# Tuning a minibinder against a VOC domain-containing protein

The target is a VOC domain-containing protein: MSRYFGPIMQNGYVVRDWRRAAEHWSEVLGVGPFFVMEHIVFSECSYRGRPSAIDMTVAIAYSGEHQIELVEQYDDAPSIYRDFLSNSPEGLQHVGALVDDLEAVIAARGWQERVVQRVVTAAGMRAAYVDTVSHGGTMIELIEKNDAMLSAFDYMKRAAREWNGERPIRISK

Starting binder: GFDDDEFALFLFMMFQLIARAAKKGKNKESKEEIEEILEMLEEMPEEKMSPKQRKMLEKVVKMAEKYLKEMS

Predicted starting complex, target first:
């Protein structure tokens, strides 16, 4: 685990078709079920210090304790996802870690100028995407712990442990 | 009773649906979507909820009511 932000617990992939990617992970790799938040809403979203209204879907499944996150952006709004696809194929864009205090970690590391994107979900979960590399690699997503969200993640983990291969894609109705 | 983790995911999804409806603006369709969600939440069997689950549900209900008030 990192001495600065603890264990990496998420791989974040940027894809051009989240359903096809989720079908690959579930049917070919046996990882599922995927929980899908279509057209996810952020109460706050900033890219390079300016508001950005990103239209995107997030699909999440667990492989043991490790979260697989698939992100498809539908629009051209400025984002780390648009940046990634402008010069890379679909693939691993970030790894994520859960932290107790997002701003404290950023401040302790002096990473303020390395934060490229910040979000707050409707339920109040906060995250920041940090570019710390000078050579190839991924961004680091620091995700502030939120009790309700952690319980939702625990449900997704249990669903994966109990999964028999049926209903690999689960969308909120 | 409701499983705690499943209930948390359900409420997270309800937050998203309410916020998505509110983002559409102050129109009749958006207001009706939020009212429908609020009605569904209010019809949930209280006897199947723990005190912790009821507090979590109350947060979602308060958000829906706040958006509806702002749309009035």
């Amino acid at each position: 685990m990192s001495r600065y932000f603890g264990p990496i617990m998420q791989n974040g992939y940027v894809v051009r078709d989240w359903r096809r990617a989720a079908e690959h992970w579930s049917e070919v790799l046996g990882v599922g079920p995927f929980f899908v938040m279509e057209h996810i809403v952020f109460s706050e979203c900033s890219y390079r210090g300016r508001p950005s209204a990103i239209d995107m879907t997030v699909a999440i499944a667990y492989s043991g304790e490790h979260q697989i996150e698939l992100v498809e952006q539908y629009d051209d709004a400025p984002s780390i996802y648009r940046d990634f696809l402008s010069n890379s194929p679909e693939g691993l864009q970030h790894v994520g870690a859960l932290v107790d205090d997002l701003e404290a970690v950023i401040a302790a590391r002096g990473w303020q100028e390395r934060v490229v994107q910040r979000v707050v979900t409707a339920a109040g979960m906060r995250a920041a995407y940090v570019d710390t590399v000078s050579h190839g690699g991924t961004m680091i997503e620091l995700i502030e712990k939120n009790d309700a969200m952690l319980s939702a993640f625990d449900y997704m983990k249990r669903a994966a442990r109990e999964w028999n291969g049926e209903r690999p894609i689960r969308i909120s109705k | 009773g409701f499983d705690d983790d499943e209930f948390a995911l359900f409420l997270f999804m309800m937050f998203q649906l309410i916020a998505r409806a509110a983002k559409k603006g102050k129109n009749k369709e958006s207001k009706e979507e939020i009212e429908e969600i609020l009605e569904m939440l209010e019809e949930m069997p209280e006897e199947k909820m723990s005190p912790k689950q009821r507090k979590m549900l109350e947060k979602v209900v308060k958000m829906a009511e706040k958006y509806l008030k702002e749309m009035s």

All structures and binding effects here are inferred by computation, not observed in experiments.

## Trial 1

Problem: What does L17I, in the binder's first helix, do?

Solution: It is predicted to be harmless, and the starting design remains the parent, the best design so far. Leucine and isoleucine both only graze target Ser172 and Lys173, so there seems little to gain or lose.

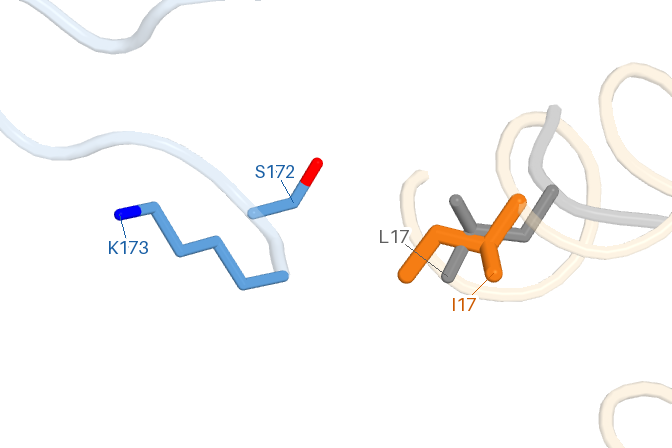
L17I near target Ser172 and Lys173, with the old side chain gray, the new one orange and target residues blue. These views use one predicted model apiece and draw its polar contacts as dashes; some don't hold up in repeat predictions, and the text doesn't count them.

## Trial 2

Problem: How does A19E+R20V, further along that helix, fare?

Solution: It ranks far worse and is dropped. In the parent, binder Ala19 and Arg20 rest against target Val41, and the arginine hydrogen-bonds to the backbone of target Glu38. The variant cannot be placed reliably. Valine's side chain cannot make that bond, and glutamate may suit a nonpolar neighbor poorly, but either swap could be responsible.

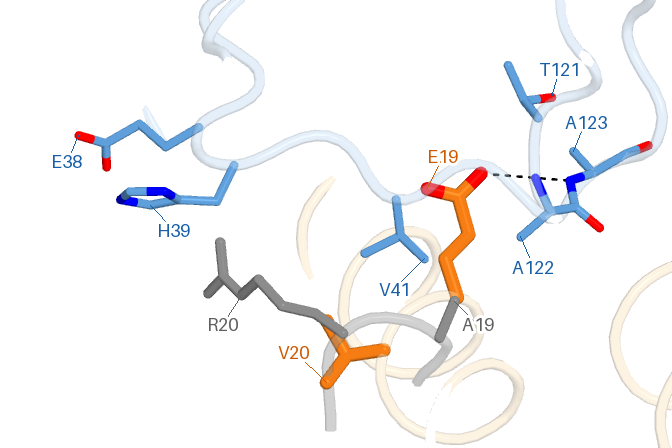
A19E+R20V with target Glu38, His39 and Val41.

## Trial 3

Problem: What happens when L9V shortens a first-helix side chain?

Solution: Predicted binding is greatly reduced, so leucine stays. Binder Leu9 nestles among target Phe35, Ala152 and Tyr155. The variant has no dependable bound structure, but valine may be too short to fill this hydrophobic pocket.

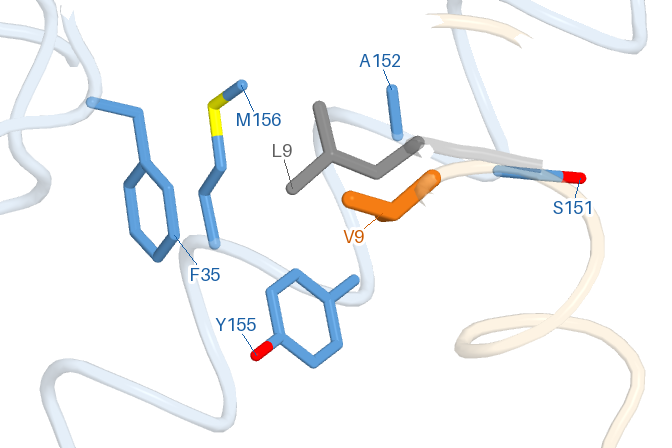
L9V with target Phe35, Ala152, Tyr155 and Met156.

## Trial 4

Problem: What comes of L17K+R20Y in the first helix?

Solution: This is a far better predicted binder and becomes the parent. Binder Lys17 lies against target Lys173, which leucine only grazed. Binder Tyr20 gives up arginine's backbone bond but covers target His39 as well as Val41, while binder Met13 shifts from target Met37 to Phe35. The ring and lysine's long stem may both improve packing, though their effects cannot be separated.

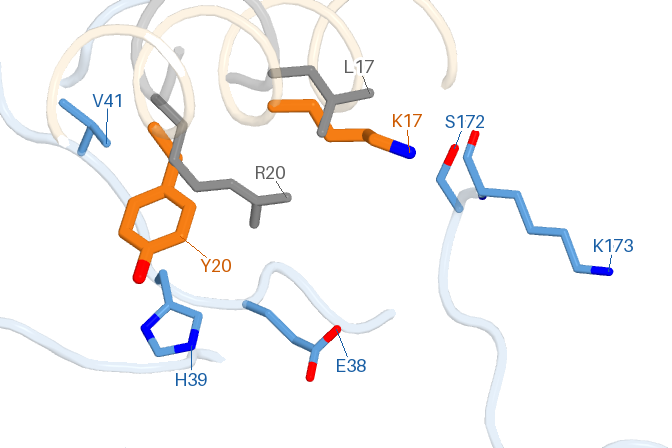
L17K+R20Y with target Glu38, His39, Val41, Ser172 and Lys173.

## Trial 5

Problem: How does K17W+K23I, replacing two first-helix lysines, compare?

Solution: It is predicted to be very harmful and is discarded. Binder Trp17 still meets target Lys173. Binder Ile23 settles on target Val41, where lysine only brushed Val41 and Ile54. These contacts do not explain the drop.

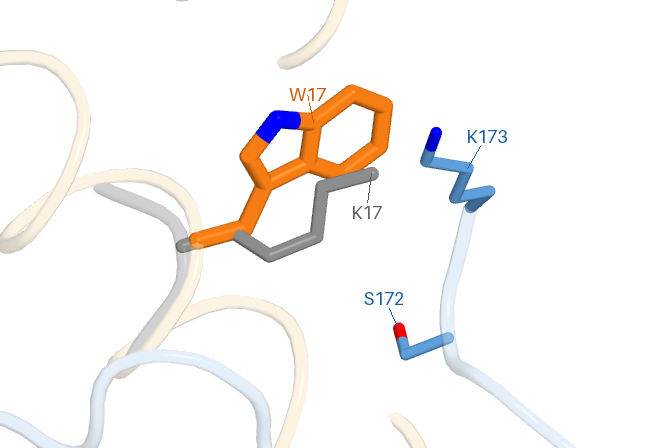
K17W with target Ser172 and Lys173.

## Trial 6

Problem: What does L9I, a change of shape at equal size, do?

Solution: It ranks far worse and is rejected. The parent's Leu9 touches target Phe35, Ala152, Tyr155 and Met156, whereas the variant's placement is uncertain. Isoleucine, like valine, branches next to the backbone, suggesting that this shape fits the site poorly.

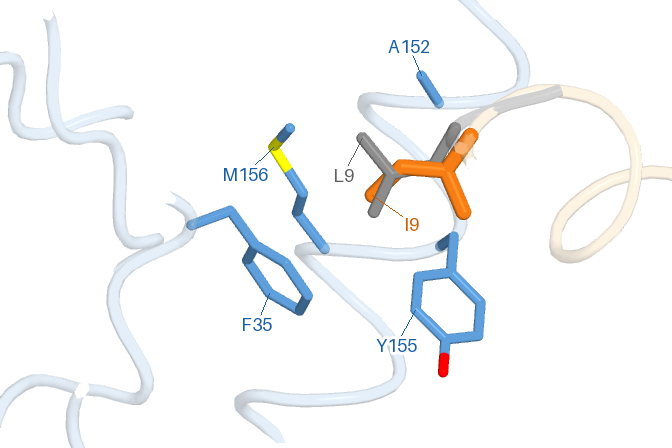
L9I with target Phe35, Ala152, Tyr155 and Met156.

## Trial 7

Problem: What about D3F+A19L, in the binder's opening loop and first helix?

Solution: Predicted binding is sharply reduced, and the parent stands. Removing binder Asp3 forfeits its salt bridge with target Arg158, and leucine may crowd target Val41 where alanine fitted. With paired swaps and no trustworthy model of the complex, the cause stays open.

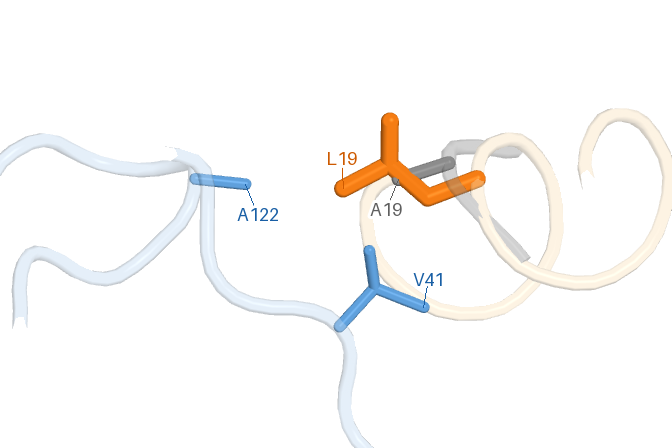
A19L with target Val41 and Ala122.

## Trial 8

Problem: What follows when F12L removes a ring from the first helix?

Solution: The swap is predicted to be helpful and is kept. Binder Phe12 pressed against target Met37 and Ala123, while Leu12 only skims target Ala123 and Ala152. Lighter contact does not explain the gain, although a smaller side chain might let the helix seat more comfortably.

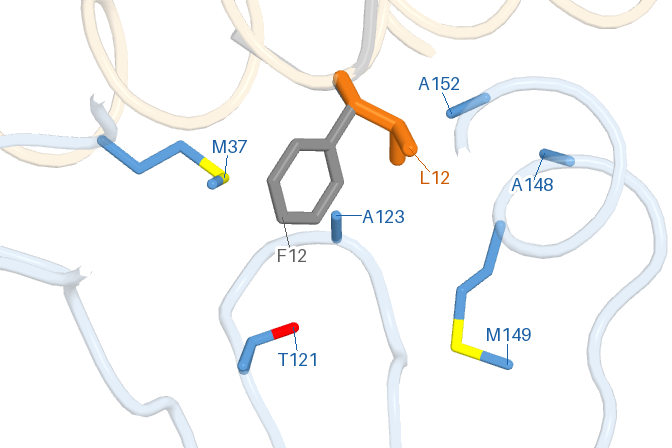
F12L with target Met37, Ala123, Ala148 and Ala152.

## Trial 9

Problem: How does Q16N, shortening a first-helix amide, fare?

Solution: Predicted binding is improved, giving a new parent. Binder Gln16 touched target Ile40 and hydrogen-bonded to the Val41 backbone. Asn16 keeps both, reaches target Met37 and adds backbone bonds to target Glu38 and His39. The shorter amide appears better aligned with this loop. Elsewhere, binder Glu6 and Tyr20 gain hydrogen bonds to target Tyr155 and His39, respectively, and binder Leu12 meets target Ala148.

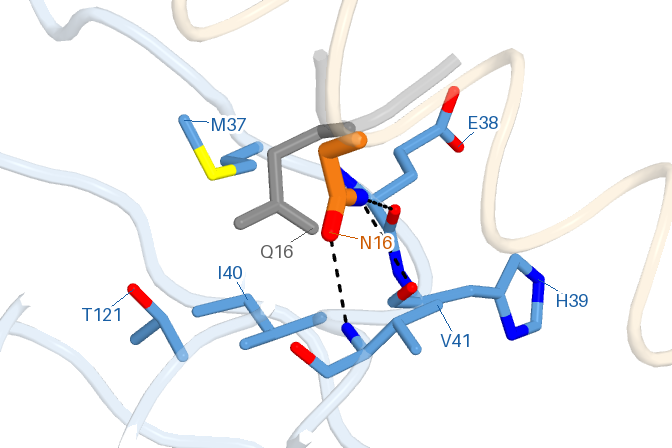
Q16N with target Met37, Glu38, His39, Ile40 and Val41.

## Trial 10

Problem: What do two first-helix serines, D5S+Y20S, do?

Solution: They make a far poorer predicted binder and are not kept. Binder Ser5 avoids aspartate's like-charge encounter with target Asp154, but loses its salt bridge to target Arg158 and hydrogen bond to Ser151. Binder Ser20 hardly reaches target His39 and Val41, which tyrosine covered. Either loss could matter.

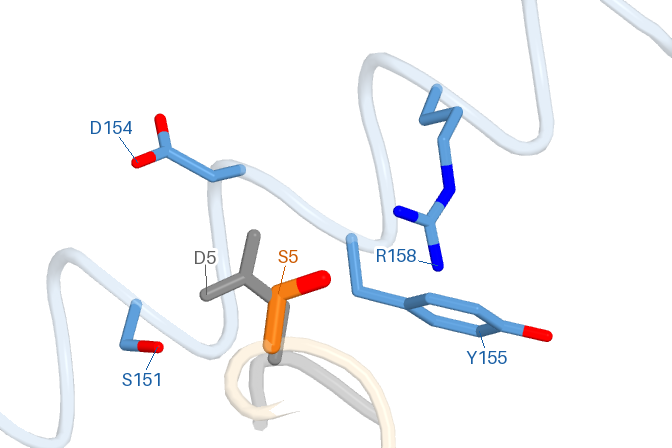
D5S with target Ser151, Asp154, Tyr155 and Arg158.

## Trial 11

Problem: What is the effect of K17P in the first helix?

Solution: It ranks worse, so lysine stays. Binder Lys17 lies along target Lys173 and hydrogen-bonds to its backbone, while proline merely brushes target Ser172. Proline also lacks the backbone NH that helices rely on, and distortion could explain why binder Glu6, Leu12 and Met13 lose contacts too.

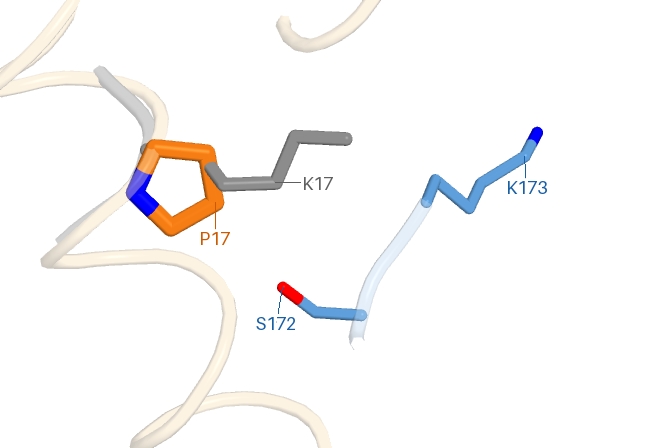
K17P with target Ser172 and Lys173.

## Trial 12

Problem: How does K52M, in the binder's third helix, compare?

Solution: Predicted binding is unchanged, as is the parent. Neither side chain makes lasting contact with the target, which probably explains the indifference.

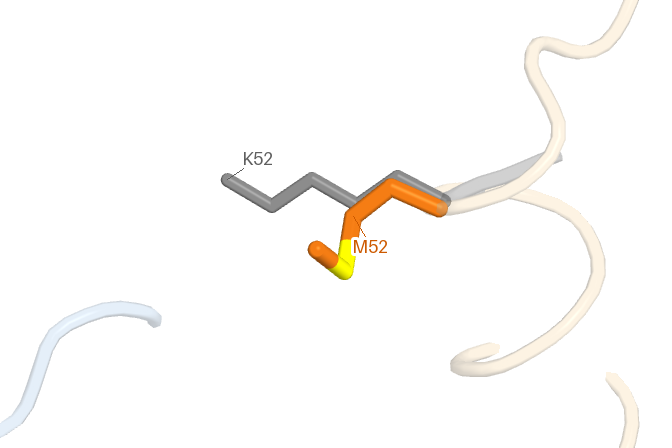
K52M, with no target residue near enough to draw.

## Trial 13

Problem: What happens when D5F+L9Y adds two rings to the first helix?

Solution: The pair is predicted to be harmless but is not adopted. Binder Tyr9 occupies leucine's pocket. Binder Phe5 loses aspartate's salt bridge and hydrogen bond, yet spreads over target Ser151, Asp154, Tyr155 and Arg158. Broader packing and relief from charge repulsion may offset those losses.

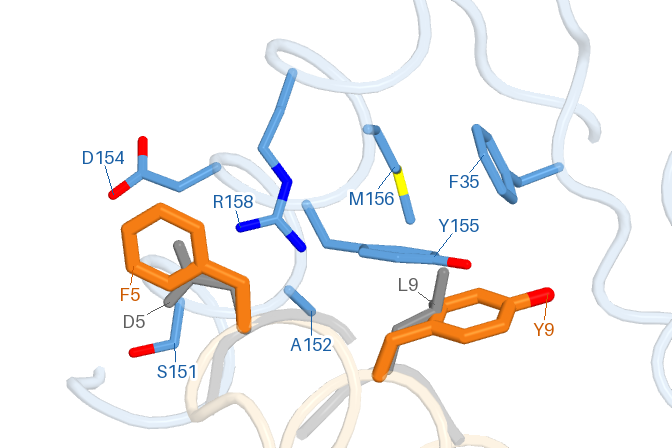
D5F+L9Y with target Phe35, Asp154, Tyr155 and Arg158.

## Trial 14

Problem: What comes of D3Y+N16M, in the opening loop and first helix?

Solution: It ranks far worse and is set aside. Binder Tyr3 only grazes target Arg158, where aspartate formed a salt bridge. Binder Met16 touches target Ile40 and Thr121 but cannot reproduce asparagine's backbone bonds. Both swaps remove polar partnerships, so either may be costly.

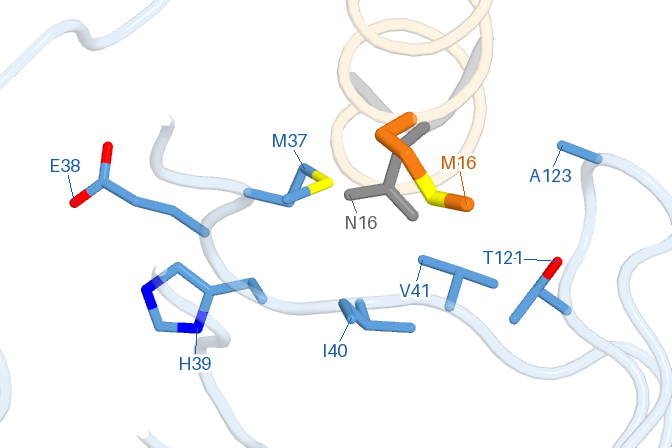
N16M with target Glu38, His39, Ile40, Val41 and Thr121.

## Trial 15

Problem: How does F15I+E33K, spanning the first and second helices, fare?

Solution: It is a better predicted binder and becomes the parent. Binder Ile15 covers target Ala122 and Ala123, as phenylalanine did. Binder Lys33 just reaches target Lys173, whereas glutamate had no stable contact. Binder Lys17 gains a backbone bond to target Ser172, while binder Tyr20 loses its bond to target His39. Neither swap can be credited alone.

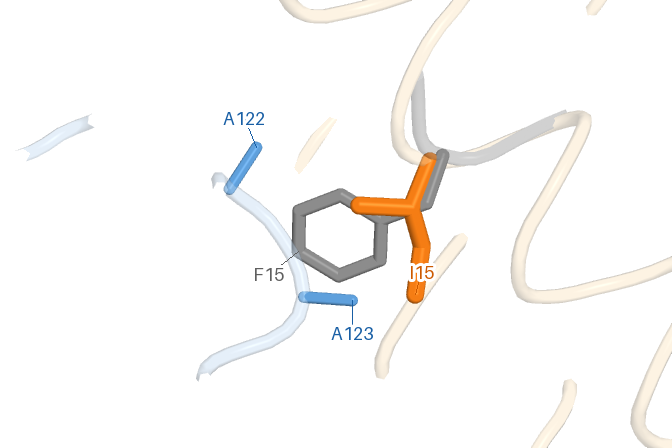
F15I with target Ala122 and Ala123.

## Trial 16

Problem: What does L9F do in this parent?

Solution: Predicted binding is about the same, so leucine remains. Binder Phe9 meets the same target residues, Phe35, Ala152, Tyr155 and Met156, although binder Glu6 loses its hydrogen bond to target Tyr155. The pocket apparently has room for a ring.

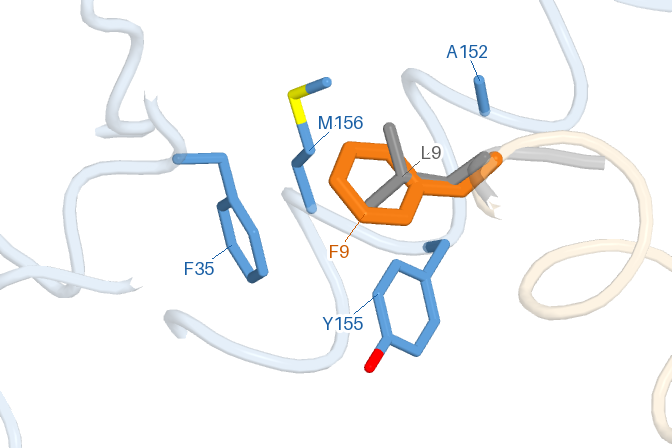
L9F with target Phe35, Ala152, Tyr155 and Met156.

## Trial 17

Problem: What about L9Y+K52M, in the first and third helices?

Solution: It ranks about level with the parent, which stays. Binder Tyr9 preserves leucine's contacts, binder Met52 has no steady target partner, and binder Glu6 again loses its bond to target Tyr155.

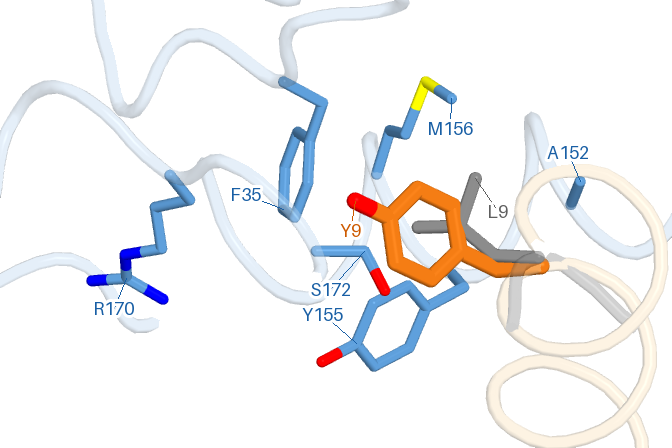
L9Y with target Phe35, Tyr155, Met156 and Arg170.

## Trial 18

Problem: How does L9Y fare alone?

Solution: It is predicted to be harmless and is not carried forward. The pocket contacts persist, and binder Glu6 loses the same bond. Tyrosine's neutrality here suggests that D5F and K52M were also roughly neutral beside it, though D5F was tried in an earlier parent.

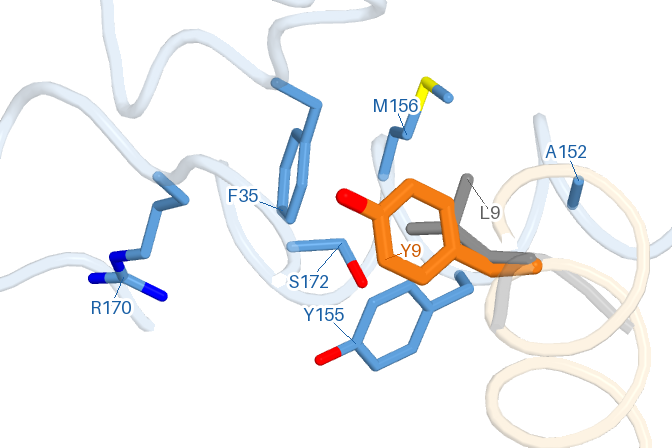
L9Y with target Phe35, Ala152, Tyr155 and Ser172.

## What the target wants

The best design comes from trial 15. It carries F12L+F15I+Q16N+L17K+R20Y+E33K, ranks far better than the start and has a confidently predicted interface.

Final binder: GFDDDEFALFLLMMINKIAYAAKKGKNKESKEKIEEILEMLEEMPEEKMSPKQRKMLEKVVKMAEKYLKEMS

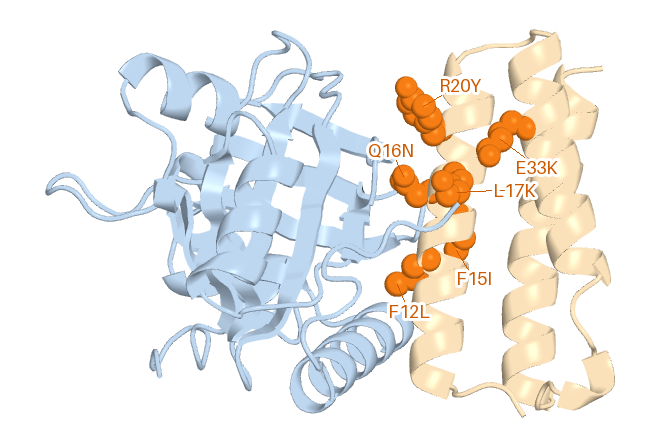
The final complex, with the target pale blue, the binder pale orange and side chains that differ from the start as orange spheres.

The predictions favor an interface carried by the binder's first helix. Position 9 needs leucine or a phenylalanine or tyrosine ring for the pocket of target Phe35, Ala152, Tyr155 and Met156. Asparagine at 16 suits the backbone of target Glu38, His39 and Val41, and leucine is preferred to phenylalanine at 12.

With less certainty, because the evidence comes mostly from paired swaps, they favor binder Asp3 beside target Arg158, binder Lys17 against target Ser172 and Lys173, and a small binder Ala19 and aromatic Tyr20 over target Val41. Binder Ile15, on target Ala122 and Ala123, is favored together with binder Lys33. Position 5 appears to accept aspartate or phenylalanine.

The predictions disfavor valine or isoleucine at binder position 9 and proline at 17. They also argue against the tested pairs that remove binder Asp3 or Asn16, enlarge Ala19, shrink position 20, or make both Lys17 and Lys23 hydrophobic.